# Mutating a nanobody against DNA primase DnaG

The target is DNA primase DnaG from *Nanoarchaeum equitans*.

Target sequence: MAKFAPVQYKYIIKAEFEIDGIVDREDIIGAIFGQTEGLLGMELDLRELQKQGKLGRIEVEYKRVGNKTIGTITIPTSLKAVETSLIAAAIETVDRVGPAKARFRVKEIVDVRSSKREYIRNRAKELFVQLLSKTAPDIEELRRELEEAYYSKQLIEYGEEKLPAGPLVEKSDEIILVEGRADVVNLVKHGILNVLGMNGINIPKSVVELSKRKKVTLFIDGDRGGELVLRNLLAAGADIDYVAVAPPGREVEELTNKEILKALKSKIPLEQYIKNLRISINNDENKEKYKELLSKVFDTKKAIVFDEQFNIIDEKPLEEIDKLPSAYGIAIDKILDNETYAKIKGKYQLILALDSNVNAQERVITLKDIQ

Starting nanobody, numbered sequentially along the chain: EVQLVESGGGVVQPGGSLRLSCAASGFSFSSYYLYWYRQAAGIERELIARITRGGETYYVDSVKGRFTISRDNSENTMYLQMNSLRAEDTGLYYCAAKSYTYGKNPQLYEYWGQGTLVTVSS

Folding the sequences together gives this model.
Amino acid sequence: MAKFAPVQYKYIIKAEFEIDGIVDREDIIGAIFGQTEGLLGMELDLRELQKQGKLGRIEVEYKRVGNKTIGTITIPTSLKAVETSLIAAAIETVDRVGPAKARFRVKEIVDVRSSKREYIRNRAKELFVQLLSKTAPDIEELRRELEEAYYSKQLIEYGEEKLPAGPLVEKSDEIILVEGRADVVNLVKHGILNVLGMNGINIPKSVVELSKRKKVTLFIDGDRGGELVLRNLLAAGADIDYVAVAPPGREVEELTNKEILKALKSKIPLEQYIKNLRISINNDENKEKYKELLSKVFDTKKAIVFDEQFNIIDEKPLEEIDKLPSAYGIAIDKILDNETYAKIKGKYQLILALDSNVNAQERVITLKDIQ
Amino acid sequence: EVQLVESGGGVVQPGGSLRLSCAASGFSFSSYYLYWYRQAAGIERELIARITRGGETYYVDSVKGRFTISRDNSENTMYLQMNSLRAEDTGLYYCAAKSYTYGKNPQLYEYWGQGTLVTVSS
Repeated sequence: MAKFAPVQYKYIIKAEFEIDGIVDREDIIGAIFGQTEGLLGMELDLRELQKQGKLGRIEVEYKRVGNKTIGTITIPTSLKAVETSLIAAAIETVDRVGPAKARFRVKEIVDVRSSKREYIRNRAKELFVQLLSKTAPDIEELRRELEEAYYSKQLIEYGEEKLPAGPLVEKSDEIILVEGRADVVNLVKHGILNVLGMNGINIPKSVVELSKRKKVTLFIDGDRGGELVLRNLLAAGADIDYVAVAPPGREVEELTNKEILKALKSKIPLEQYIKNLRISINNDENKEKYKELLSKVFDTKKAIVFDEQFNIIDEKPLEEIDKLPSAYGIAIDKILDNETYAKIKGKYQLILALDSNVNAQERVITLKDIQ
Repeated sequence: EVQLVESGGGVVQPGGSLRLSCAASGFSFSSYYLYWYRQAAGIERELIARITRGGETYYVDSVKGRFTISRDNSENTMYLQMNSLRAEDTGLYYCAAKSYTYGKNPQLYEYWGQGTLVTVSS
């Protein structure tokens, strides 16, 4: 995504100062740059930010009161709230202007477009100042911690299950449904406010009910876990309209803004996603081997374990399924339920069963899947 | 060698005038804030006038309107023109130069002269 106009300011830092002497205007500005140099690292260096257009001209207004200089500074910034708060806190560490002692205090950080965020600015400032006074941490780690804390507080609870949600989930006609809290936080961080999370693999009743009233896009991880989430939603009766998928091997909770927007723009109707899954199985070179193994175990009340070449290693009655060795795969003559899965979890990479009622972490192929 | 030297003090009648000078050697006044202090007998040294690098001045009430501080960076000299002198202006007059550097080793540089005596008596 291309860089866009950097001249639009988002925040204005307003600070007061008191200086124990008469000083030149240039020294007030010089102290701000000089005493913050190196404090926030190269990425938040005030001179560099000003060269990049991310920090506006520092405006200074003051008056002389006896042998003191009292006034205010105003600093416009196009940075995000977290970075603006870091800069504001750093300004409060300025304690000299020329030869005179000085005190700076940030009075407010003004949202250029809205005053509704005043509470958040004050709270972030308090937390940041405490951290700076105690340590000199990695600024990037600190920024991430502040962002996570900030956006976690913006979530609401939805339904009787107290599901994590963005603030616009009830007002919007369209909902983006994600697996968990971390996904909700990441989407809200990137401005997607009509998002609803599910507390893990259980399908909340409130999600099923909401899906019948609103248009739902399921946004899933780019791995096998995402497919399982969809299957469980459909089994619970949820009305899913579209599916969006994170890039292969990526989780929704870790995506950048660009990746989120691309995935959501590339969403496909549910019917097409299901068709693509079935095409993927039909193109599997081993499809006939799966059929052979399921046919061999069918109506025998047994389980068969096999290697990566699909050679049978061992065979036992279902009652003795826990006595079978670990292997590449297992085929069972029953519906995979929680009791059976508990006995075989983690022992195989592939499970062939008549049907499945569980969210297995392994790949599960059923009779329906192979036709 | 860094040095500040005051001159121009002396004995003067009430209502008279004196001009004090403060010359620097070993450093340049151009980056310094400059000050005149006065110490009367039995009293702590007090600031009476100051001038910024840009030339802005400040005076205490007791000398305002009677004293004028000025600087000549090209001559590395500061002046105090004292008019309408009073007996209570008697004392030892000191010049001072102060500057602060930022960065890795922040430091206040502060230099003082030895003082020049002004006596206002009939």

All structures and outcomes here are computational predictions, not laboratory measurements.

## Round 1: Ser99 to Arg

Mutating Ser99 to Arg in the nanobody's CDR3 gives a far poorer predicted binder. The serine only grazes target Pro99, and with arginine the nanobody cannot be placed reliably. There may be no room for a long, charged side chain here. The starting sequence remains the working design.

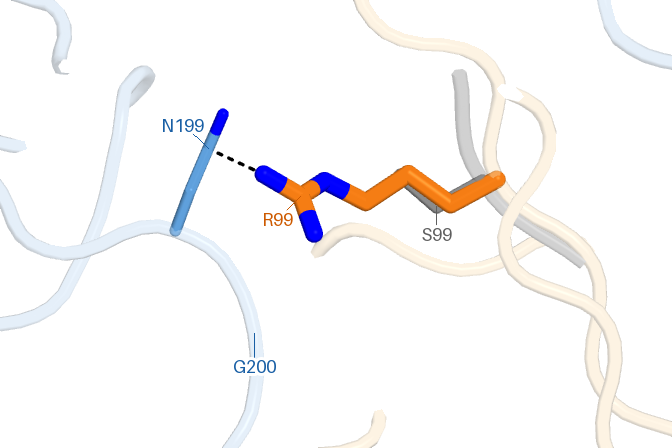
Ser99 to Arg near target Asn199 and Gly200, with the old binder overlaid on the new pose (old side chain gray, new orange, target residues blue). Dashes in these pictures mark polar contacts in a single prediction; the text counts only contacts that most of the models share.

## Round 2: Arg50 to Ser, Gly54 to Ser, Ala97 to Arg

Arg50 to Ser and Gly54 to Ser in CDR2, with Ala97 to Arg in CDR3, are predicted to be strongly deleterious. Beforehand, Arg50 lies against target Ile22 and hydrogen-bonds to target Asn67, the Gly54 backbone bonds to target Asp24, and Ala97 makes no lasting contact. The mutant has no trustworthy pose, so contacts cannot tell us which mutation is responsible. All are dropped.

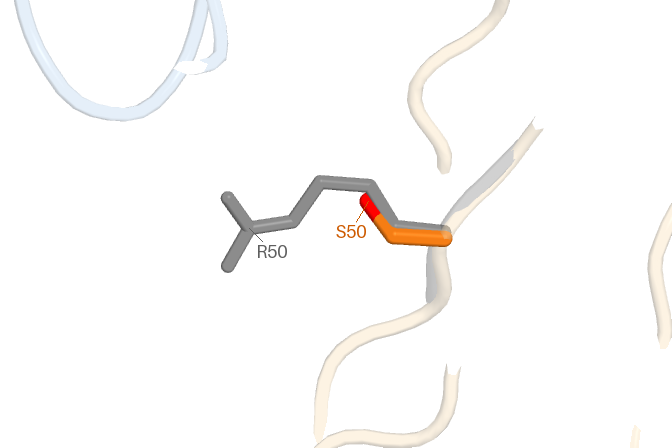
Arg50 to Ser, with the old binder overlaid on the new pose and no target residue close enough to draw.

## Round 3: Gly54 to Ser, Gly55 to Asp

Pairing Gly54 to Ser with Gly55 to Asp in CDR2 yields a poorer predicted binder. Ser54 adds a side-chain hydrogen bond to target Asp24, and binder Arg53 gains a salt bridge to target Glu26, while position 55 stays out of contact. However, binder Thr52 loses its packing against target Ile22 and Val23, and binder Tyr58 leaves target Gly66. The lost packing may outweigh the polar gains, and the pair is discarded.

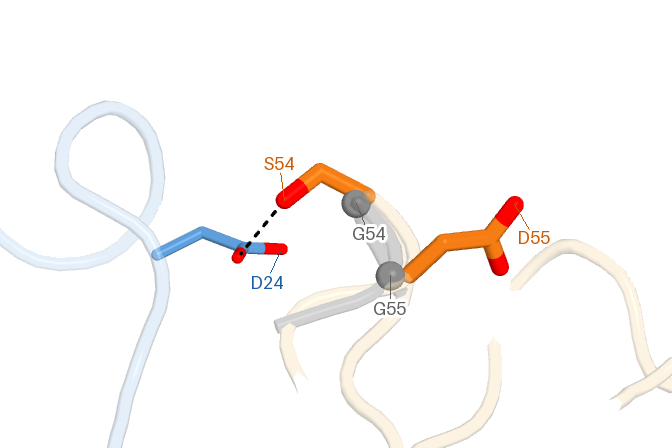
Gly54 to Ser and Gly55 to Asp, shown with target Asp24.

## Round 4: Gly54 to Ser

Alone, Gly54 to Ser is predicted to be neutral and is not kept. The backbone bond to target Asp24 persists and the new hydroxyl also bonds to it, so an added hydrogen bond need not bring a gain. This points to Asp55, at least in that setting, as the liability in round 3.

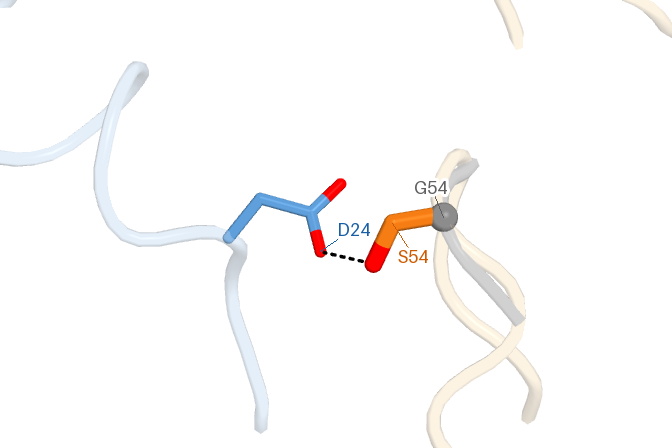
Gly54 to Ser beside target Asp24, with the old binder overlaid on the new pose.

## Round 5: Leu34 to Met, Arg50 to Ser, Pro106 to Thr, Gln107 to Thr

Combining Leu34 to Met (CDR1), Arg50 to Ser (CDR2), and Pro106 to Thr and Gln107 to Thr (CDR3) produces a better predicted binder, which becomes the working design.

Ser50 gives up the arginine's contacts with target Ile22 and Asn67, Thr106 brushes target Gln35 and Arg96, and positions 34 and 107 remain off the interface. Binder Tyr100 trades packing against target Arg96 for packing against Pro99 and a hydrogen bond to Asp27. That shift may help, but no single mutation can be credited. Arg50 is evidently dispensable here.

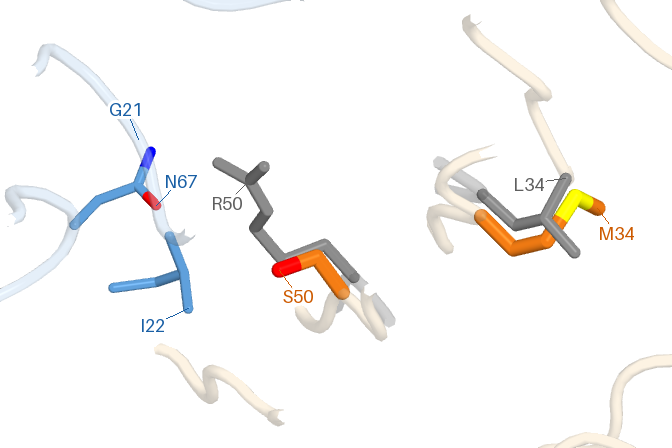
Arg50 to Ser and Leu34 to Met, with target Gly21, Ile22 and Asn67.

## Round 6: Ser28 to Thr, Gly54 to Ser, Lys104 to Asp and two reversions

Ser28 to Thr (CDR1), Gly54 to Ser and Lys104 to Asp (CDR3), with the reversions Thr106 to Pro and Thr107 to Gln, are predicted to be beneficial. All five carry forward.

Of the new residues, only Ser54 steadily touches the target, again bonding to Asp24. Binder Tyr100 returns to target Arg96 and lets go of Asp27 and Pro99, so its round 5 arrangement seems unnecessary. Since Ser54 alone is neutral, the contacts do not explain the gain.

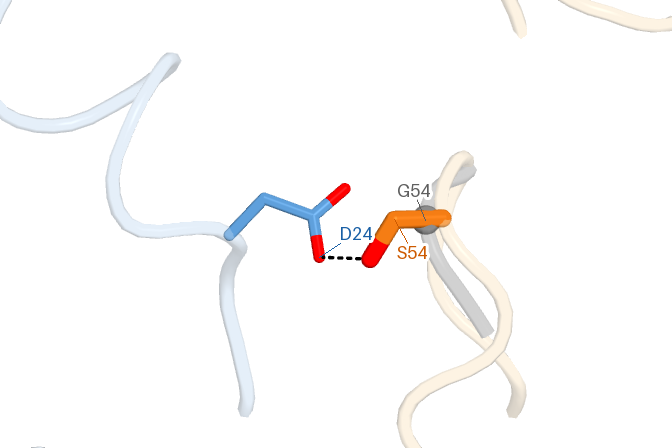
Gly54 to Ser next to target Asp24.

## Round 7: Gly55 to Asp, Asp104 to Lys

Gly55 to Asp with Asp104 to Lys leaves predicted binding about the same, and the working design stands. Neither position engages the target before or after. Any cost of Asp55 therefore seems to depend on the surrounding sequence.

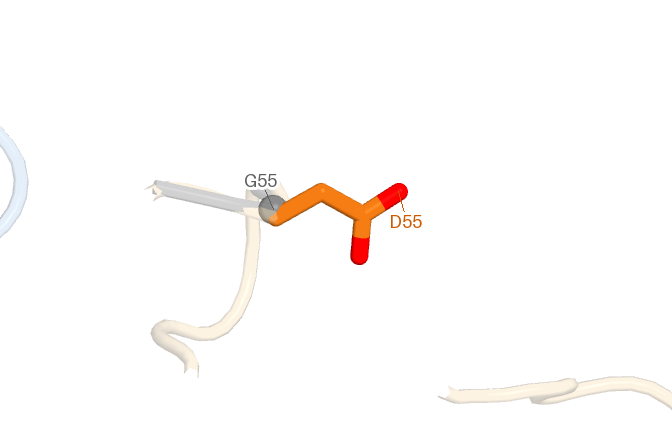
Gly55 to Asp, with no target residue near enough to draw.

## Round 8: Tyr35 to Trp, Glu56 to Trp, Tyr58 to Ser, Tyr102 to Lys

With Tyr35 to Trp (CDR1), Glu56 to Trp and Tyr58 to Ser (CDR2), and Tyr102 to Lys (CDR3), the nanobody is a far poorer predicted binder, and the set is dropped.

In the working design, Tyr35 skims target Pro99, Glu56 forms a salt bridge with target Arg64, and Tyr58 rests on target Ile22, Gly66 and Asn67. Tyr102 covers the target helix at Ala31, Gly34 and Gln35 and bonds to the backbone of target Gly98. The mutant finds no dependable pose. Losing two well-packed rings is a plausible cause, though the bulky tryptophans could also interfere.

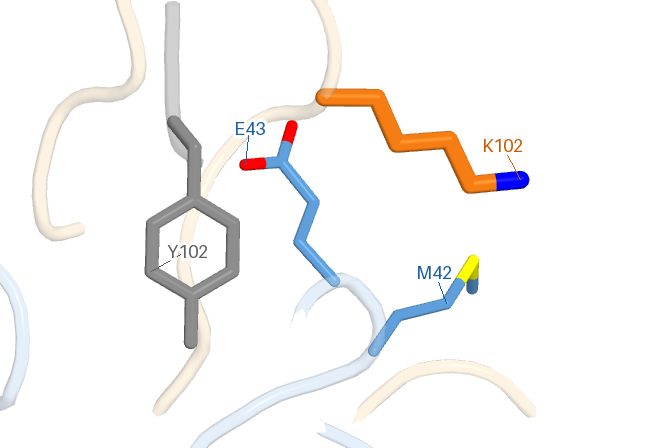
Tyr102 to Lys near target Met42 and Glu43, with the old binder overlaid on the new pose.

## Round 9: Met34 to Leu, Ser50 to Tyr, Asp104 to Lys

Met34 to Leu, Ser50 to Tyr and Asp104 to Lys are together predicted to be neutral and are not adopted. Tyr50 packs against target Ile22 and Asn67 and hydrogen-bonds to both (Ile22 through its backbone), where serine makes no contact. Positions 34 and 104 stay clear of the target. Filling the space at position 50 appears to be optional.

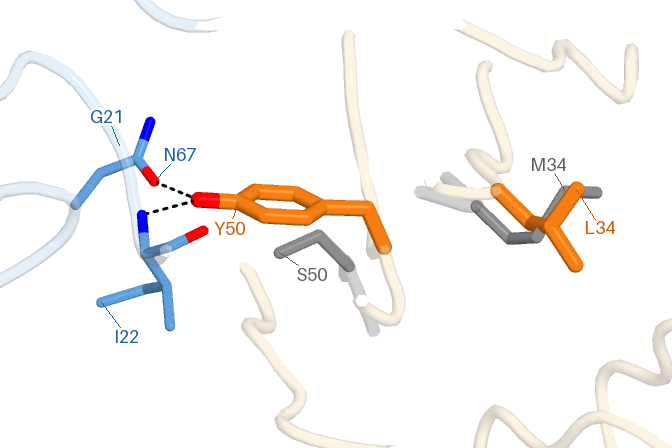
Ser50 to Tyr and Met34 to Leu, with target Gly21, Ile22 and Asn67.

## Round 10: Glu56 to Gln and four CDR3 mutations

Glu56 to Gln, Thr101 to Arg, Asp104 to Lys, Gln107 to Ser and Leu108 to Glu give a slightly better predicted binder, now the working design.

Gln56 replaces the salt bridge to target Arg64 with a hydrogen bond and packing. Where Leu108 lies against target Pro99, Glu108 instead packs and forms a salt bridge with target Arg96. Binder Tyr102 also reaches that arginine, while binder Tyr100 loses target Gly98. Positions 101, 104 and 107 make no stable contact. The new charge pair may supply the small gain, but it is not tested alone.

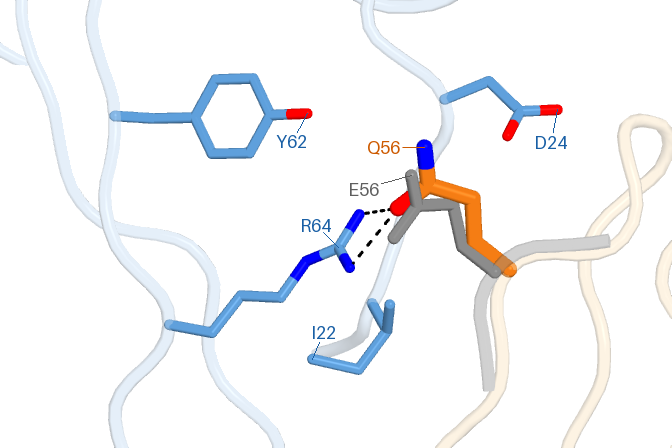
Glu56 to Gln among target Ile22, Asp24, Tyr62 and Arg64.

## Round 11: Arg53 to Ile

Arg53 to Ile in CDR2 is predicted to be strongly deleterious and is rejected. The arginine forms a salt bridge with target Asp27, and its backbone bonds to target Asp24. With isoleucine, no reliable complex emerges. A branched hydrophobic side chain probably suits this acidic patch poorly, having no charge to offer it.

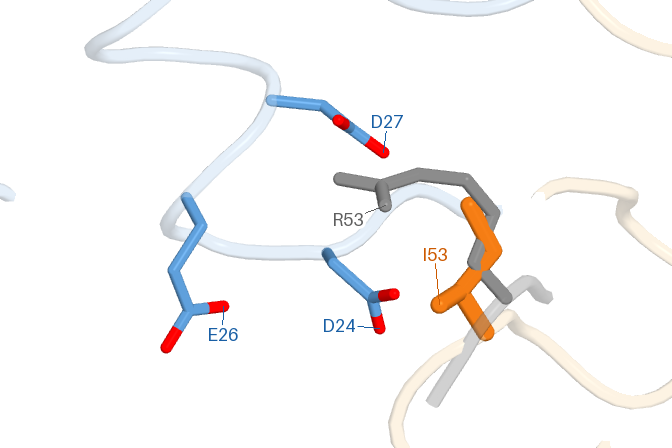
Arg53 to Ile with target Asp24, Glu26 and Asp27.

## Round 12: Tyr102 to His

Changing Tyr102 to His in CDR3 makes a poorer predicted binder, so tyrosine stays. Histidine still packs against target Ala31, Gly34, Gln35 and Arg96, but it hydrogen-bonds to Gln35 instead of the Gly98 backbone. The shorter side chain probably cannot both cover the helix and reach that loop.

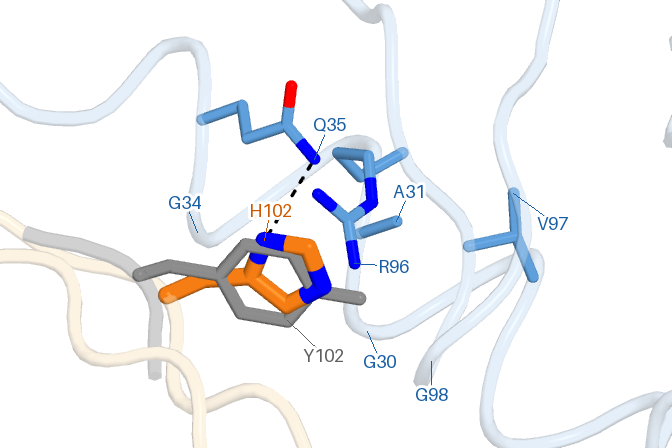
Tyr102 to His with target residues including Ala31, Gly34, Gln35, Arg96 and Gly98.

## Round 13: Gly55 to Asp, Ser107 to Gln

The predicted effect of Gly55 to Asp plus Ser107 to Gln is neutral, and neither is retained. Both positions lack steady target contact before and after, which may explain the tolerance.

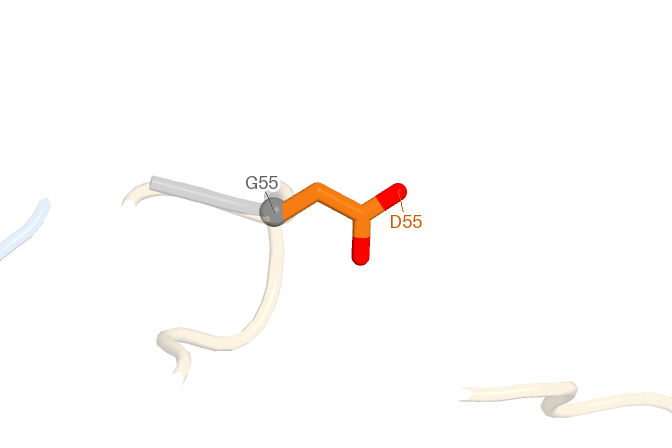
Gly55 to Asp, with no target residue within drawing range.

## Round 14: Lys104 to Arg, Ser107 to Gln, Glu110 to Asp

Lys104 to Arg, Ser107 to Gln and Glu110 to Asp, all in CDR3, are predicted to be deleterious and are dropped. Unlike lysine, Arg104 reaches the target, packing against Gln35 and Leu39 and bonding to the Glu37 backbone. Positions 107 and 110 remain out of contact.

Meanwhile, binder Tyr102 loses target Ala31 and Gly34, and binder Tyr100 moves from target Arg96 to Asp27 and Gly98. The new contacts may come at the expense of Tyr102's seat on the helix, though the three mutations are not separated.

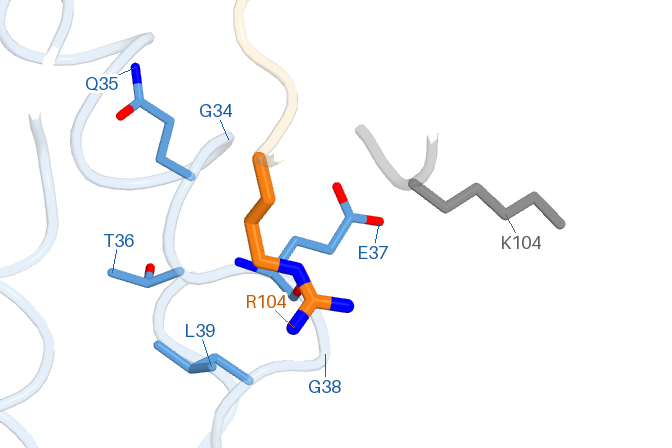
Lys104 to Arg along target Gly34 through Leu39, with the old binder overlaid on the new pose.

## The final design

The best design overall comes from round 10 and is a far better predicted binder than the start. It carries Ser28 to Thr, Leu34 to Met, Arg50 to Ser, Gly54 to Ser, Glu56 to Gln, Thr101 to Arg, Gln107 to Ser and Leu108 to Glu.

Final sequence: EVQLVESGGGVVQPGGSLRLSCAASGFTFSSYYMYWYRQAAGIERELIASITRSGQTYYVDSVKGRFTISRDNSENTMYLQMNSLRAEDTGLYYCAAKSYRYGKNPSEYEYWGQGTLVTVSS

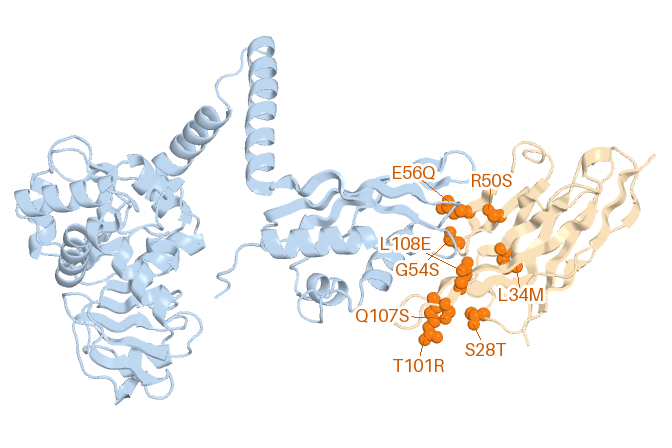
The final complex, with the target pale blue, the binder pale orange and side chains that differ from the start as orange spheres.

## What this target wants from a binder

The predictions most clearly favor two binder residues, each tested alone: a positive Arg53 facing target Asp27, and Tyr102, whose ring covers the target helix while its hydroxyl reaches the Gly98 backbone.

The modelled interface also rests on aromatic binder residues: Tyr33 at target Val23, Asp27 and Pro99, Tyr58 at target Ile22, Gly66 and Asn67, and Tyr100 at target Arg96. The small hydroxyl side chains of binder Thr52 and Ser54 bond to target Asp24, and binder Lys98 lies against target Pro99. A polar Gln56 opposite target Arg64 and an acidic Glu108 opposite target Arg96 are mildly favored, though only as part of a group. Binder position 50 tolerates small or large residues.

The predictions argue against arginine at binder position 99, isoleucine at 53 and histidine at 102. They also disfavor combinations that gain polar contacts while loosening the packing of binder Thr52, Tyr58 or Tyr102.